# Mutating an antibody Fv against a HicA family toxin

The target is a bacterial addiction module toxin of the HicA family: MGDRIRRMNARQVEAILARYGFDLISQKGSHRKWRNSQQNLQVIVPYHKGRDLPIGTLRNIFVSADIPESEWKG

The starting binder is an antibody Fv with heavy and light variable domains: VH: EVQLVQSGAEVKKPGSSVKVSCKASGYTITDGYMHWVRQAPGQGLEWIGEIRPKFDQINYNQKFKDRATLTVDKSTSTAYMELSSLRSEDTAVYYCARINLEGYYYNALDIWGQGTLVTVSS VL: DIQMTQSPSSVSASVGDRVTITCKASQGISDYIAWYQQKPGKSPKLLIYADGTLQSGVPSRFSDSGSGTDFTLTISSLQPEDFATYFCQQRFDGLSTFGGGTKVEIK

The predicted pose of the binder on its target:
Amino acid sequence: MGDRIRRMNARQVEAILARYGFDLISQKGSHRKWRNSQQNLQVIVPYHKGRDLPIGTLRNIFVSADIPESEWKG
Amino acid sequence: EVQLVQSGAEVKKPGSSVKVSCKASGYTITDGYMHWVRQAPGQGLEWIGEIRPKFDQINYNQKFKDRATLTVDKSTSTAYMELSSLRSEDTAVYYCARINLEGYYYNALDIWGQGTLVTVSS
Amino acid sequence: DIQMTQSPSSVSASVGDRVTITCKASQGISDYIAWYQQKPGKSPKLLIYADGTLQSGVPSRFSDSGSGTDFTLTISSLQPEDFATYFCQQRFDGLSTFGGGTKVEIK
């Protein structure tokens, strides 16, 4: 029923990561590293102003960050 | 309407402690960060620390980490900042301010409390 | 810690003037700078954040620019209500720093 991955830009992805206990710990160029120290998880968010992330990239970030599908599918 | 309402002004003696409260309304206090910032008379803004109420994660300005304690009572939607071993140079207005994480991630203090004057004098 | 050096500390200006305020970071910062306005006796008020986004209700005469270490706030045509103190702010890795402030005064 909500199987489609929602289109999102980096700021929207990062808001979800922050709500799930991640914090931004470093940035190199357009690559922003987010870490949840309690779960010992890390993900990298490519930041390009005004652009949605590619769907495959978005899926990889949220799966790696253990984010519930209800946050990014629907 | 989102609001942060702080406790009233306090007069303290050197060596004592103060605990300032900041009651949040109009949003869920666990949806962001609560920051504490002070401003001595005629001076700029000095960051004290932040707390993520959802995870009880706290970061302090190194200057304050041995004297400041940040807490949140989620049941009353109230944040607290306690500063111990007060000195005259701690005389300042103390502000709470939030970062909200609904929608987009922004590093911005969009709502501020009205401020609490703490005067430390002998 | 990232230090923010704000200049000038004060500026005297007339209504209609273009005012520019700068902040320099001690090391590179991406898009995490925010700008605040504070009037005497009042709490700071957010003006600009993130990618140069104006907070709701902030007039378009306010803008910012910059990246890396150098950031500016510009008031394109100063109005009577703009006489205030302005602060920049950054947050990175859970640590925040404010610039020292710039007082904009009537000439």

The site has two adjoining parts. A target helix presents Arg11, Gln12, Glu14, Ala15, Ala18, Arg19 and Tyr20, while the strands beside it present Asp23 through Gln27, Arg32 and Trp34. Target loops add Gly21, Gln38 and Tyr47. At the start, heavy Phe55 and Leu101 rest against the end of the helix, light Phe92 lies along a strand, and light Arg91 pairs with target Asp23.

Residues are numbered sequentially along each chain, without an antibody numbering scheme. All structures and binding effects described here are computed rather than measured.

## Candidate 1

Introducing heavy arginine 52 to serine and heavy tyrosine 105 to valine is predicted to lower binding relative to the start. Heavy Arg52 only grazes target Ala18, Gly21 and Phe22, and heavy Tyr105 only grazes target Arg11. The mutant cannot be placed reliably on the target, and such faint contacts do not explain the loss. Neither mutation is kept.

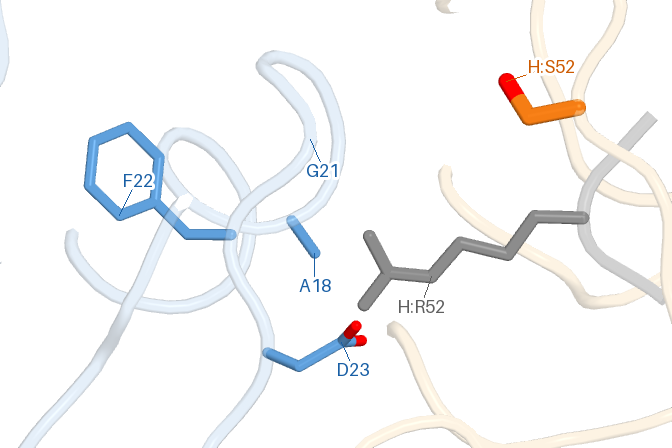
Heavy arginine 52 (gray, old) to serine (orange, new) is shown with target Ala18, Gly21, Phe22 and Asp23 (blue). Each close-up shows one of several predicted models, with close polar atoms joined by dashes; the text follows the consensus of the predictions, so the two can differ.

## Candidate 2

The binder bearing heavy glutamate 102 to methionine and heavy tyrosine 104 to leucine is predicted to engage the target more tightly than the start does. Both old side chains merely skim the helix. Now heavy Met102 packs against target Arg19, heavy Leu104 against target Arg11 and Gln12, and heavy Tyr106 gains contact with target Ala18.

Arginine and glutamine have hydrocarbon stems beneath their polar tips, which plausibly suit nonpolar partners. The two contributions cannot be separated, and both mutations are carried forward.

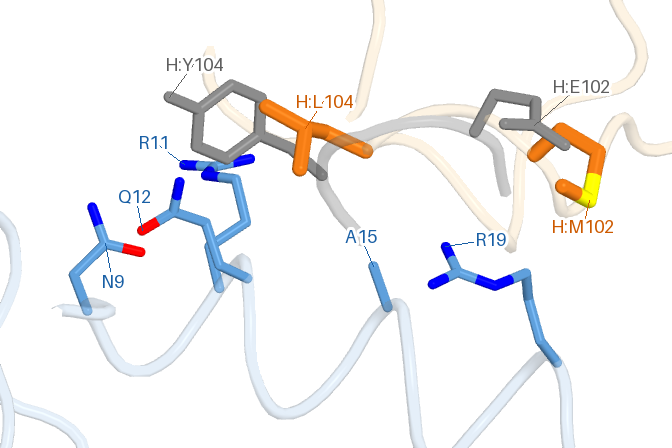
Heavy glutamate 102 to methionine and tyrosine 104 to leucine are shown with target Arg11, Gln12, Ala15 and Arg19.

## Candidate 3

For light serine 30 to glycine, the expected effect on affinity is negligible. Removing the hydroxyl costs hydrogen bonds to target Gln27 and Arg32, and light Asp31 loses its salt bridge to that arginine. New hydrogen bonds, from heavy Tyr33 to target Asp23 and from light Tyr32 to target Glu14, may compensate. Serine stays.

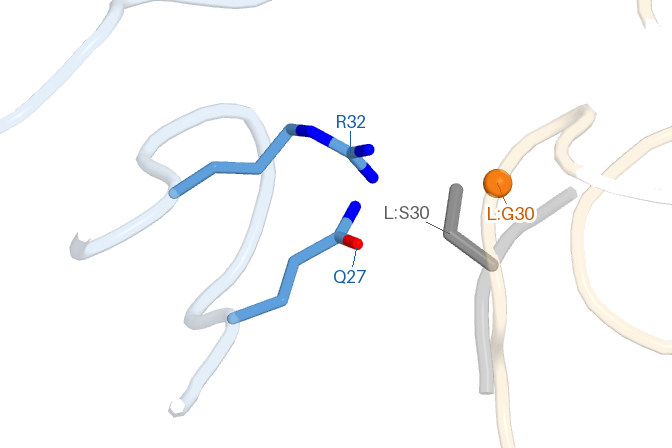
Light serine 30 to glycine is shown with target Gln27 and Arg32.

## Candidate 4

With light aspartate 93 to threonine introduced, predicted affinity holds about steady. Light Asp93 makes a backbone-to-backbone hydrogen bond with target Leu24 and rests on target Ile25, whereas threonine just brushes that leucine. Those contacts seem dispensable here. The mutation is not adopted.

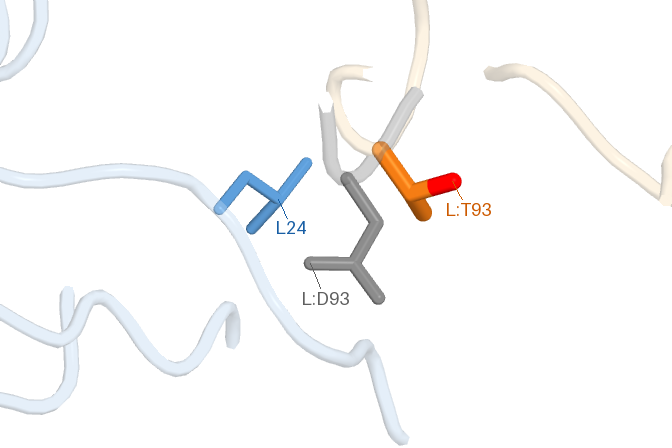
Light aspartate 93 to threonine is shown with target Leu24, the old binder superimposed on the new pose.

## Candidate 5

Mutating heavy leucine 101 to tryptophan and heavy tyrosine 106 to arginine greatly weakens predicted affinity. In the best design so far, heavy Leu101 sits on target Ala18, while heavy Tyr106 hydrogen bonds to target Glu14 and covers it along with Ala15, Ala18 and Trp34. No dependable complex emerges for the mutant. Tryptophan may crowd the helix, and arginine may suit this largely nonpolar patch poorly. Both are discarded.

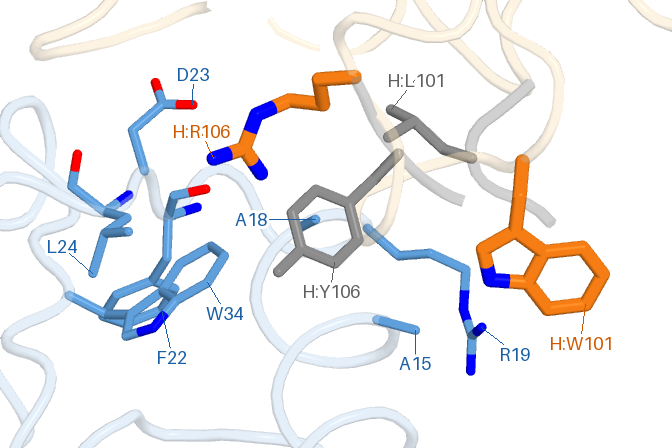
Heavy leucine 101 to tryptophan and tyrosine 106 to arginine are overlaid on the earlier pose, with target Ala15, Ala18, Arg19 and Trp34.

## Candidate 6

Introducing heavy arginine 52 to glutamate and heavy tyrosine 105 to glutamine is expected to leave binding essentially intact. Heavy position 52 loses its hydrogen bonds to the backbone of target Ala18 and Arg19, and heavy position 105 has no lasting contact either way. Heavy Leu101 and Leu104 gain backbone hydrogen bonds to target Arg19 and Arg11 respectively, perhaps offsetting the loss. The best design so far is unchanged.

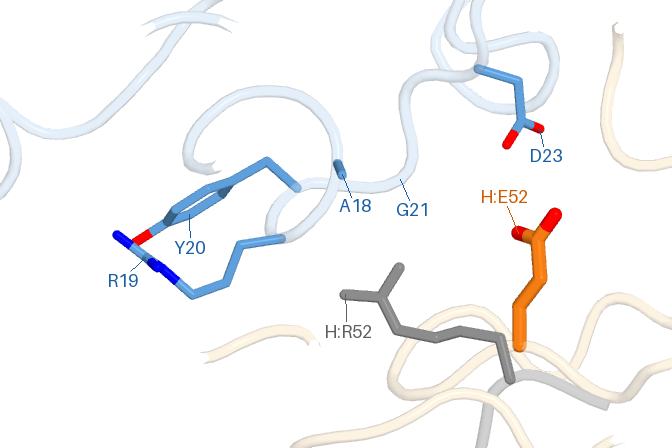
Heavy arginine 52 to glutamate is shown with target Ala18 through Gly21 and Asp23.

## Candidate 7

The binder bearing light arginine 91 to isoleucine is predicted to engage the target far less tightly than the best design so far does. Light Arg91 forms a salt bridge with target Asp23, which the shorter, uncharged isoleucine cannot make, and the mutant has no well-defined binding mode. Because this mutation comes alone, it points to an important role for that charge pair. Arginine stays.

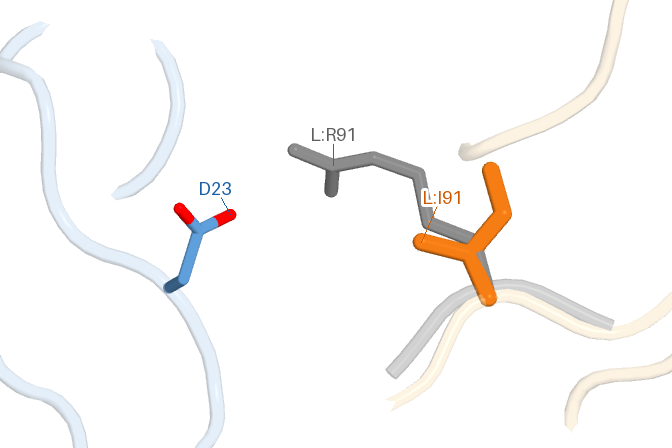
Light arginine 91 to isoleucine is overlaid on the earlier pose, with target Asp23.

## Candidate 8

For heavy tyrosine 106 to arginine with light serine 30 to methionine, the computed effect on affinity is detrimental. The pair removes the ring covering target Glu14, Ala15, Ala18 and Trp34, and the hydroxyl bonded to target Gln27 and Arg32. The mutant's placement is uncertain. Heavy Arg106 also appears in candidate 5, which casts suspicion on it without isolating it. Neither mutation is kept.

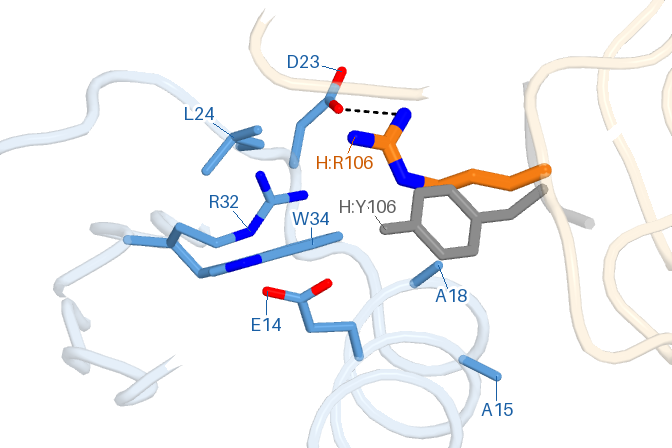
Heavy tyrosine 106 to arginine is shown with target Glu14, Ala15, Ala18 and Trp34.

## Candidate 9

With light phenylalanine 92 to leucine introduced, predicted affinity rises. Leucine keeps the packing against target Leu24 and Ile25 but gives up target Ser26. Heavy Tyr33 gains a hydrogen bond to target Asp23, while light Asp31 loses its salt bridge to target Arg32 and light Tyr32 leaves target Leu24. A smaller nonpolar side chain may fit the strand more comfortably, even though it reaches less of it. Leucine is carried forward.

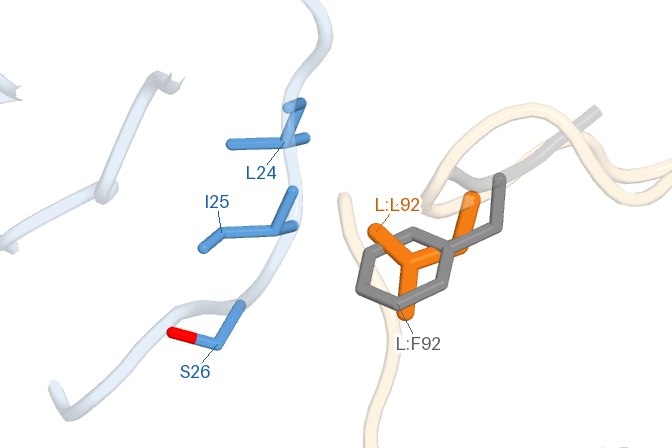
Light phenylalanine 92 to leucine is shown with target Leu24, Ile25 and Ser26.

## Candidate 10

Mutating heavy leucine 104 to histidine and light leucine 92 to phenylalanine sharply weakens modelled affinity. Histidine touches target Arg11 as well as Gln12, but phenylalanine holds only target Ile25, losing Leu24. Heavy Leu101 and Tyr105 gain helix contacts, yet heavy Tyr106 loses its hydrogen bond to target Glu14 and its packing on Ala18, and heavy Tyr33 loses its bond to target Asp23. Undoing candidate 9 probably explains part of the drop, and the more polar histidine may add to it. Both leucines stay.

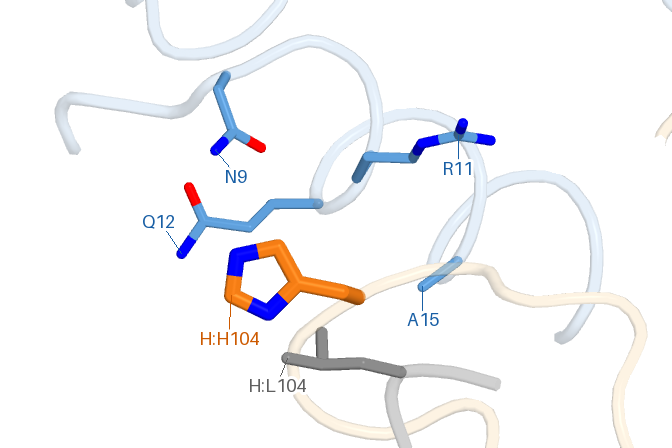
Heavy leucine 104 to histidine is shown with target Asn9, Arg11, Gln12 and Ala15.

## Candidate 11

Introducing light aspartate 93 to tyrosine is predicted to lower binding greatly. The ring spreads over target Leu24, Ile25 and Ser26, but the backbone hydrogen bond to that leucine disappears. Light Arg91 also loses its salt bridge to target Asp23, and light Leu92 comes off target Ile25. The bulky ring seems to gain its contacts at the expense of its neighbours, and it is rejected.

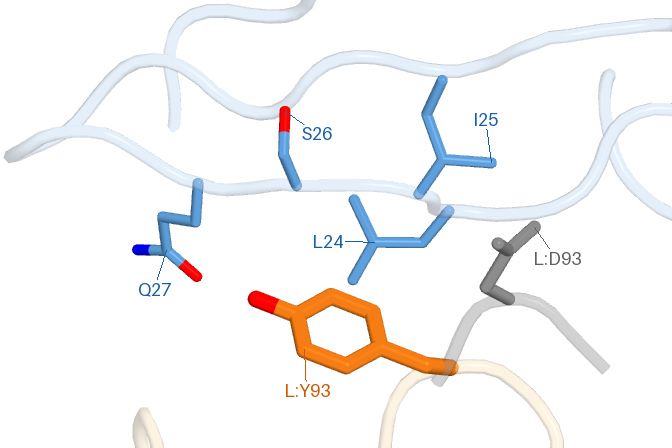
Light aspartate 93 to tyrosine is shown with target Leu24 through Gln27.

## Candidate 12

The binder bearing light tyrosine 32 to methionine and light leucine 92 to tyrosine is expected to engage the target less tightly than the best design so far does. Light position 32 trades a hydrogen bond to target Glu14 and packing on Arg32 and Tyr47 for contact with target Leu24. Light Tyr92 keeps the leucine's contacts and adds hydrogen bonds to the backbone of target Ile25 and Ser26.

Elsewhere, light Ser30 gains hydrogen bonds to the target while heavy Tyr33 and Arg52 lose some. A ring at light 92 may again fit less well, though either mutation could be responsible. Neither is kept.

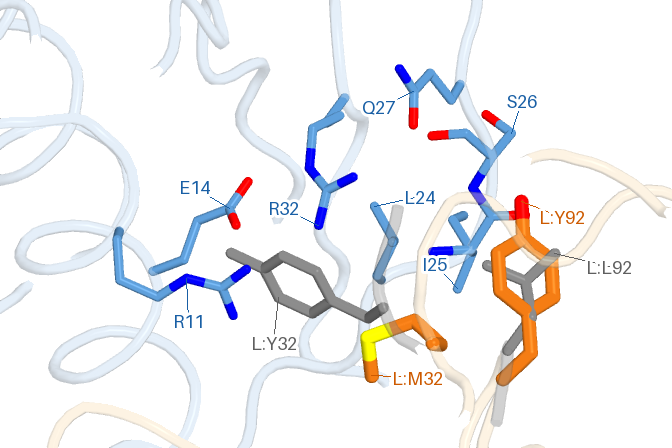
Light tyrosine 32 to methionine and leucine 92 to tyrosine are shown with target Glu14, Leu24, Ile25, Ser26 and Arg32.

## Candidate 13

For heavy phenylalanine 55 to serine with light aspartate 31 to glutamate, the predicted effect on affinity is unfavorable. Heavy Phe55 lies against target Tyr20 and Gly21 and makes a backbone hydrogen bond to target Gln38, whereas serine scarcely reaches that glutamine. Light Glu31 firms up a faint contact with target Tyr47. Lost aromatic packing is the likelier cause, and both mutations are dropped.

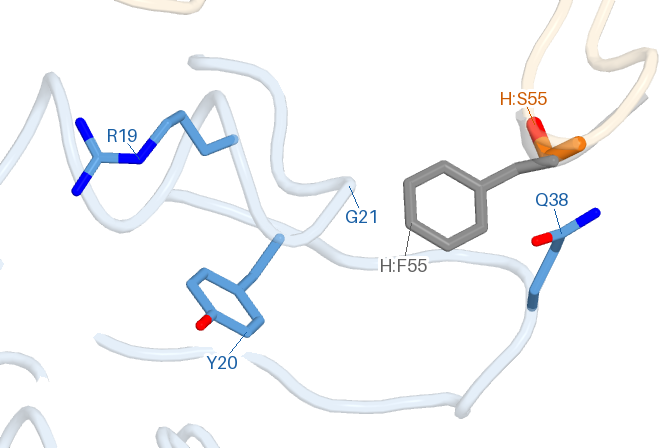
Heavy phenylalanine 55 to serine is shown with target Arg19, Tyr20, Gly21 and Gln38.

## Candidate 14

With heavy aspartate 56 to glycine introduced, computed affinity stays about level. Aspartate only brushes target Gln38 and glycine makes no persistent contact, so there appears to be little to lose. Glycine is not adopted.

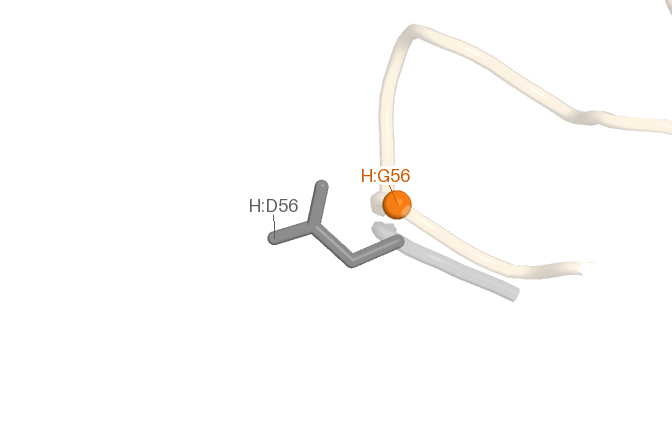
Heavy aspartate 56 to glycine is shown, with no target residue near enough to draw.

## Candidate 15

Mutating heavy aspartate 56 to asparagine and light aspartate 93 to serine improves predicted affinity. Heavy position 56 still only grazes target Gln38. Light Ser93 keeps the backbone hydrogen bond with target Leu24 while giving up packing on Ile25. Heavy Gln57 gains a hydrogen bond to the backbone of target Gly21, and heavy Tyr106 now bonds to and packs against target Arg11.

Each mutation removes a negative charge, which might ease the approach to target Asp23. Both are carried forward.

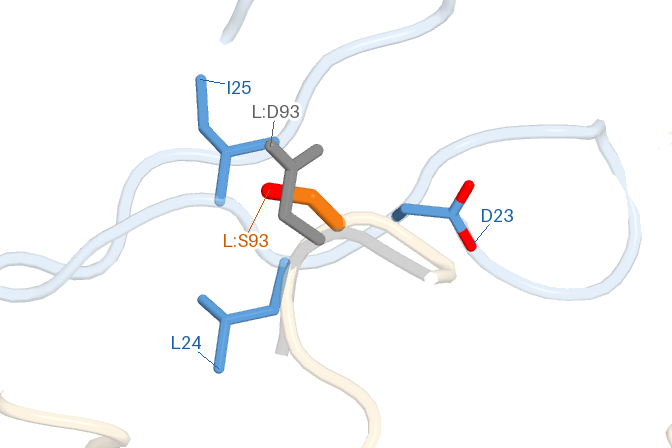
Light aspartate 93 to serine is shown with target Asp23, Leu24 and Ile25.

## Candidate 16

Introducing heavy asparagine 56 to aspartate and light tyrosine 32 to threonine is predicted to leave binding about the same. Heavy position 56 remains at the fringe of target Gln38. Threonine hardly reaches target Leu24, where the tyrosine rests, and heavy Tyr106 loses packing on target Arg11 and Ala15. Tolerance of the restored aspartate hints that light Ser93 matters more in candidate 15, although the second mutation clouds the comparison. Neither is adopted.

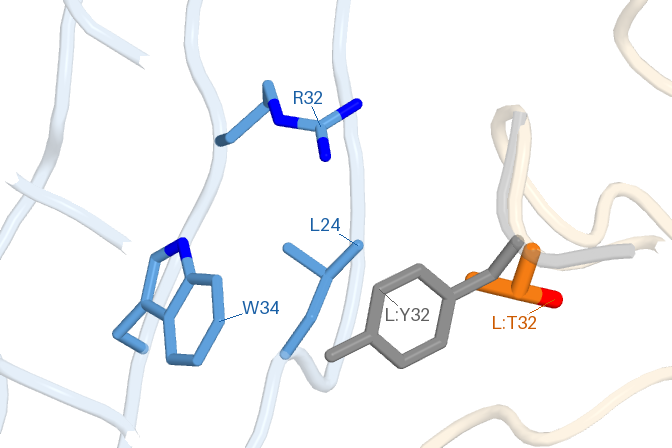
Light tyrosine 32 to threonine is shown with target Leu24, Arg32 and Trp34.

## Candidate 17

The binder bearing light tyrosine 32 to lysine and light serine 93 to proline is predicted to engage the target much less tightly than the best design so far does. Both old residues meet target Leu24, tyrosine by packing and serine through its backbone. The mutant yields no trustworthy complex. Proline may distort the loop, and lysine may be repelled by target Arg32. Both are discarded.

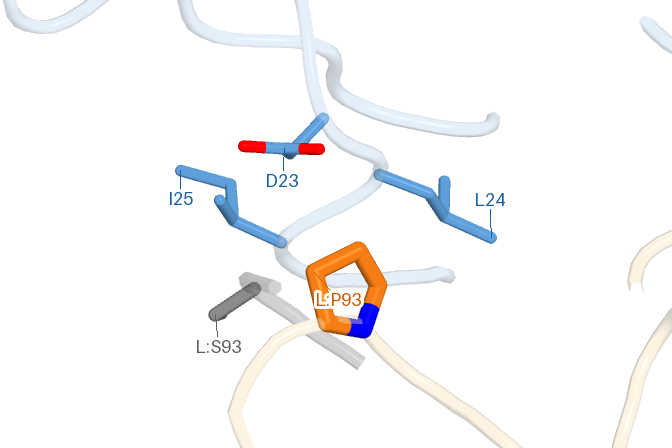
Light serine 93 to proline is shown with target Asp23, Leu24 and Ile25.

## Candidate 18

For heavy leucine 101 to threonine with light serine 93 to valine, the expected effect on affinity is strongly detrimental. Heavy Leu101 covers target Ala18 and Arg19, and light Ser93 pairs with the backbone of target Leu24. The new contacts cannot be assigned reliably. Since threonine, similar in shape to valine, is tolerated at light 93 in candidate 4, the shorter, polar side chain at heavy 101 is the stronger suspect. Neither mutation is kept.

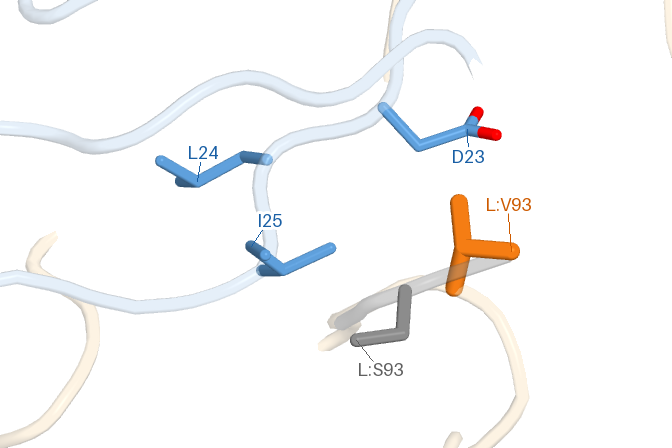
Light serine 93 to valine is shown with target Asp23, Leu24 and Ile25.

## The final design and what the target favors

Candidate 15 is the best overall, with a confidently modelled interface and far better predicted binding than the start. It carries heavy Asn56, Met102 and Leu104, and light Leu92 and Ser93.

Its sequence is: VH: EVQLVQSGAEVKKPGSSVKVSCKASGYTITDGYMHWVRQAPGQGLEWIGEIRPKFNQINYNQKFKDRATLTVDKSTSTAYMELSSLRSEDTAVYYCARINLMGLYYNALDIWGQGTLVTVSS VL: DIQMTQSPSSVSASVGDRVTITCKASQGISDYIAWYQQKPGKSPKLLIYADGTLQSGVPSRFSDSGSGTDFTLTISSLQPEDFATYFCQQRLSGLSTFGGGTKVEIK

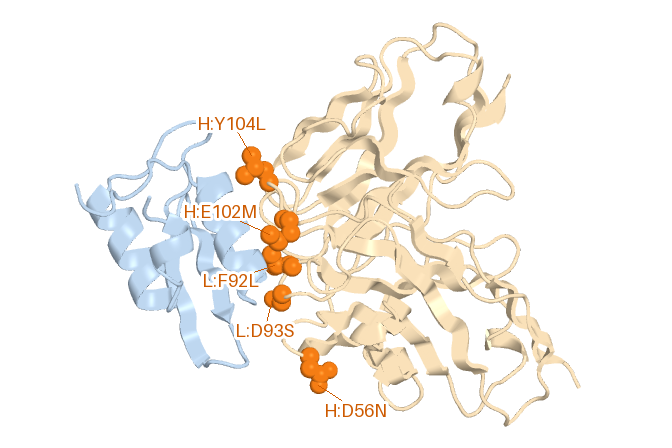
The final complex is shown with the target pale blue, the binder pale orange and side chains that differ from the start as orange spheres.

Along the target helix, the predictions favor medium-sized nonpolar side chains at heavy 101, 102 and 104, with heavy Tyr106 spanning target Glu14, Ala18 and Trp34 and heavy Phe55 over target Tyr20 and Gly21. These preferences rest on paired mutations. On the strand, single mutations support light Arg91 opposite target Asp23 and leucine over phenylalanine at light 92. A small polar residue appears to suit light 93, while heavy 56 tolerates some variety.

The predictions argue against losing the salt bridge at light 91 or placing rings at light 92 and 93. Less directly, they disfavor proline at light 93, a very bulky or small polar residue at heavy 101, and removal of the rings at heavy 55 and 106.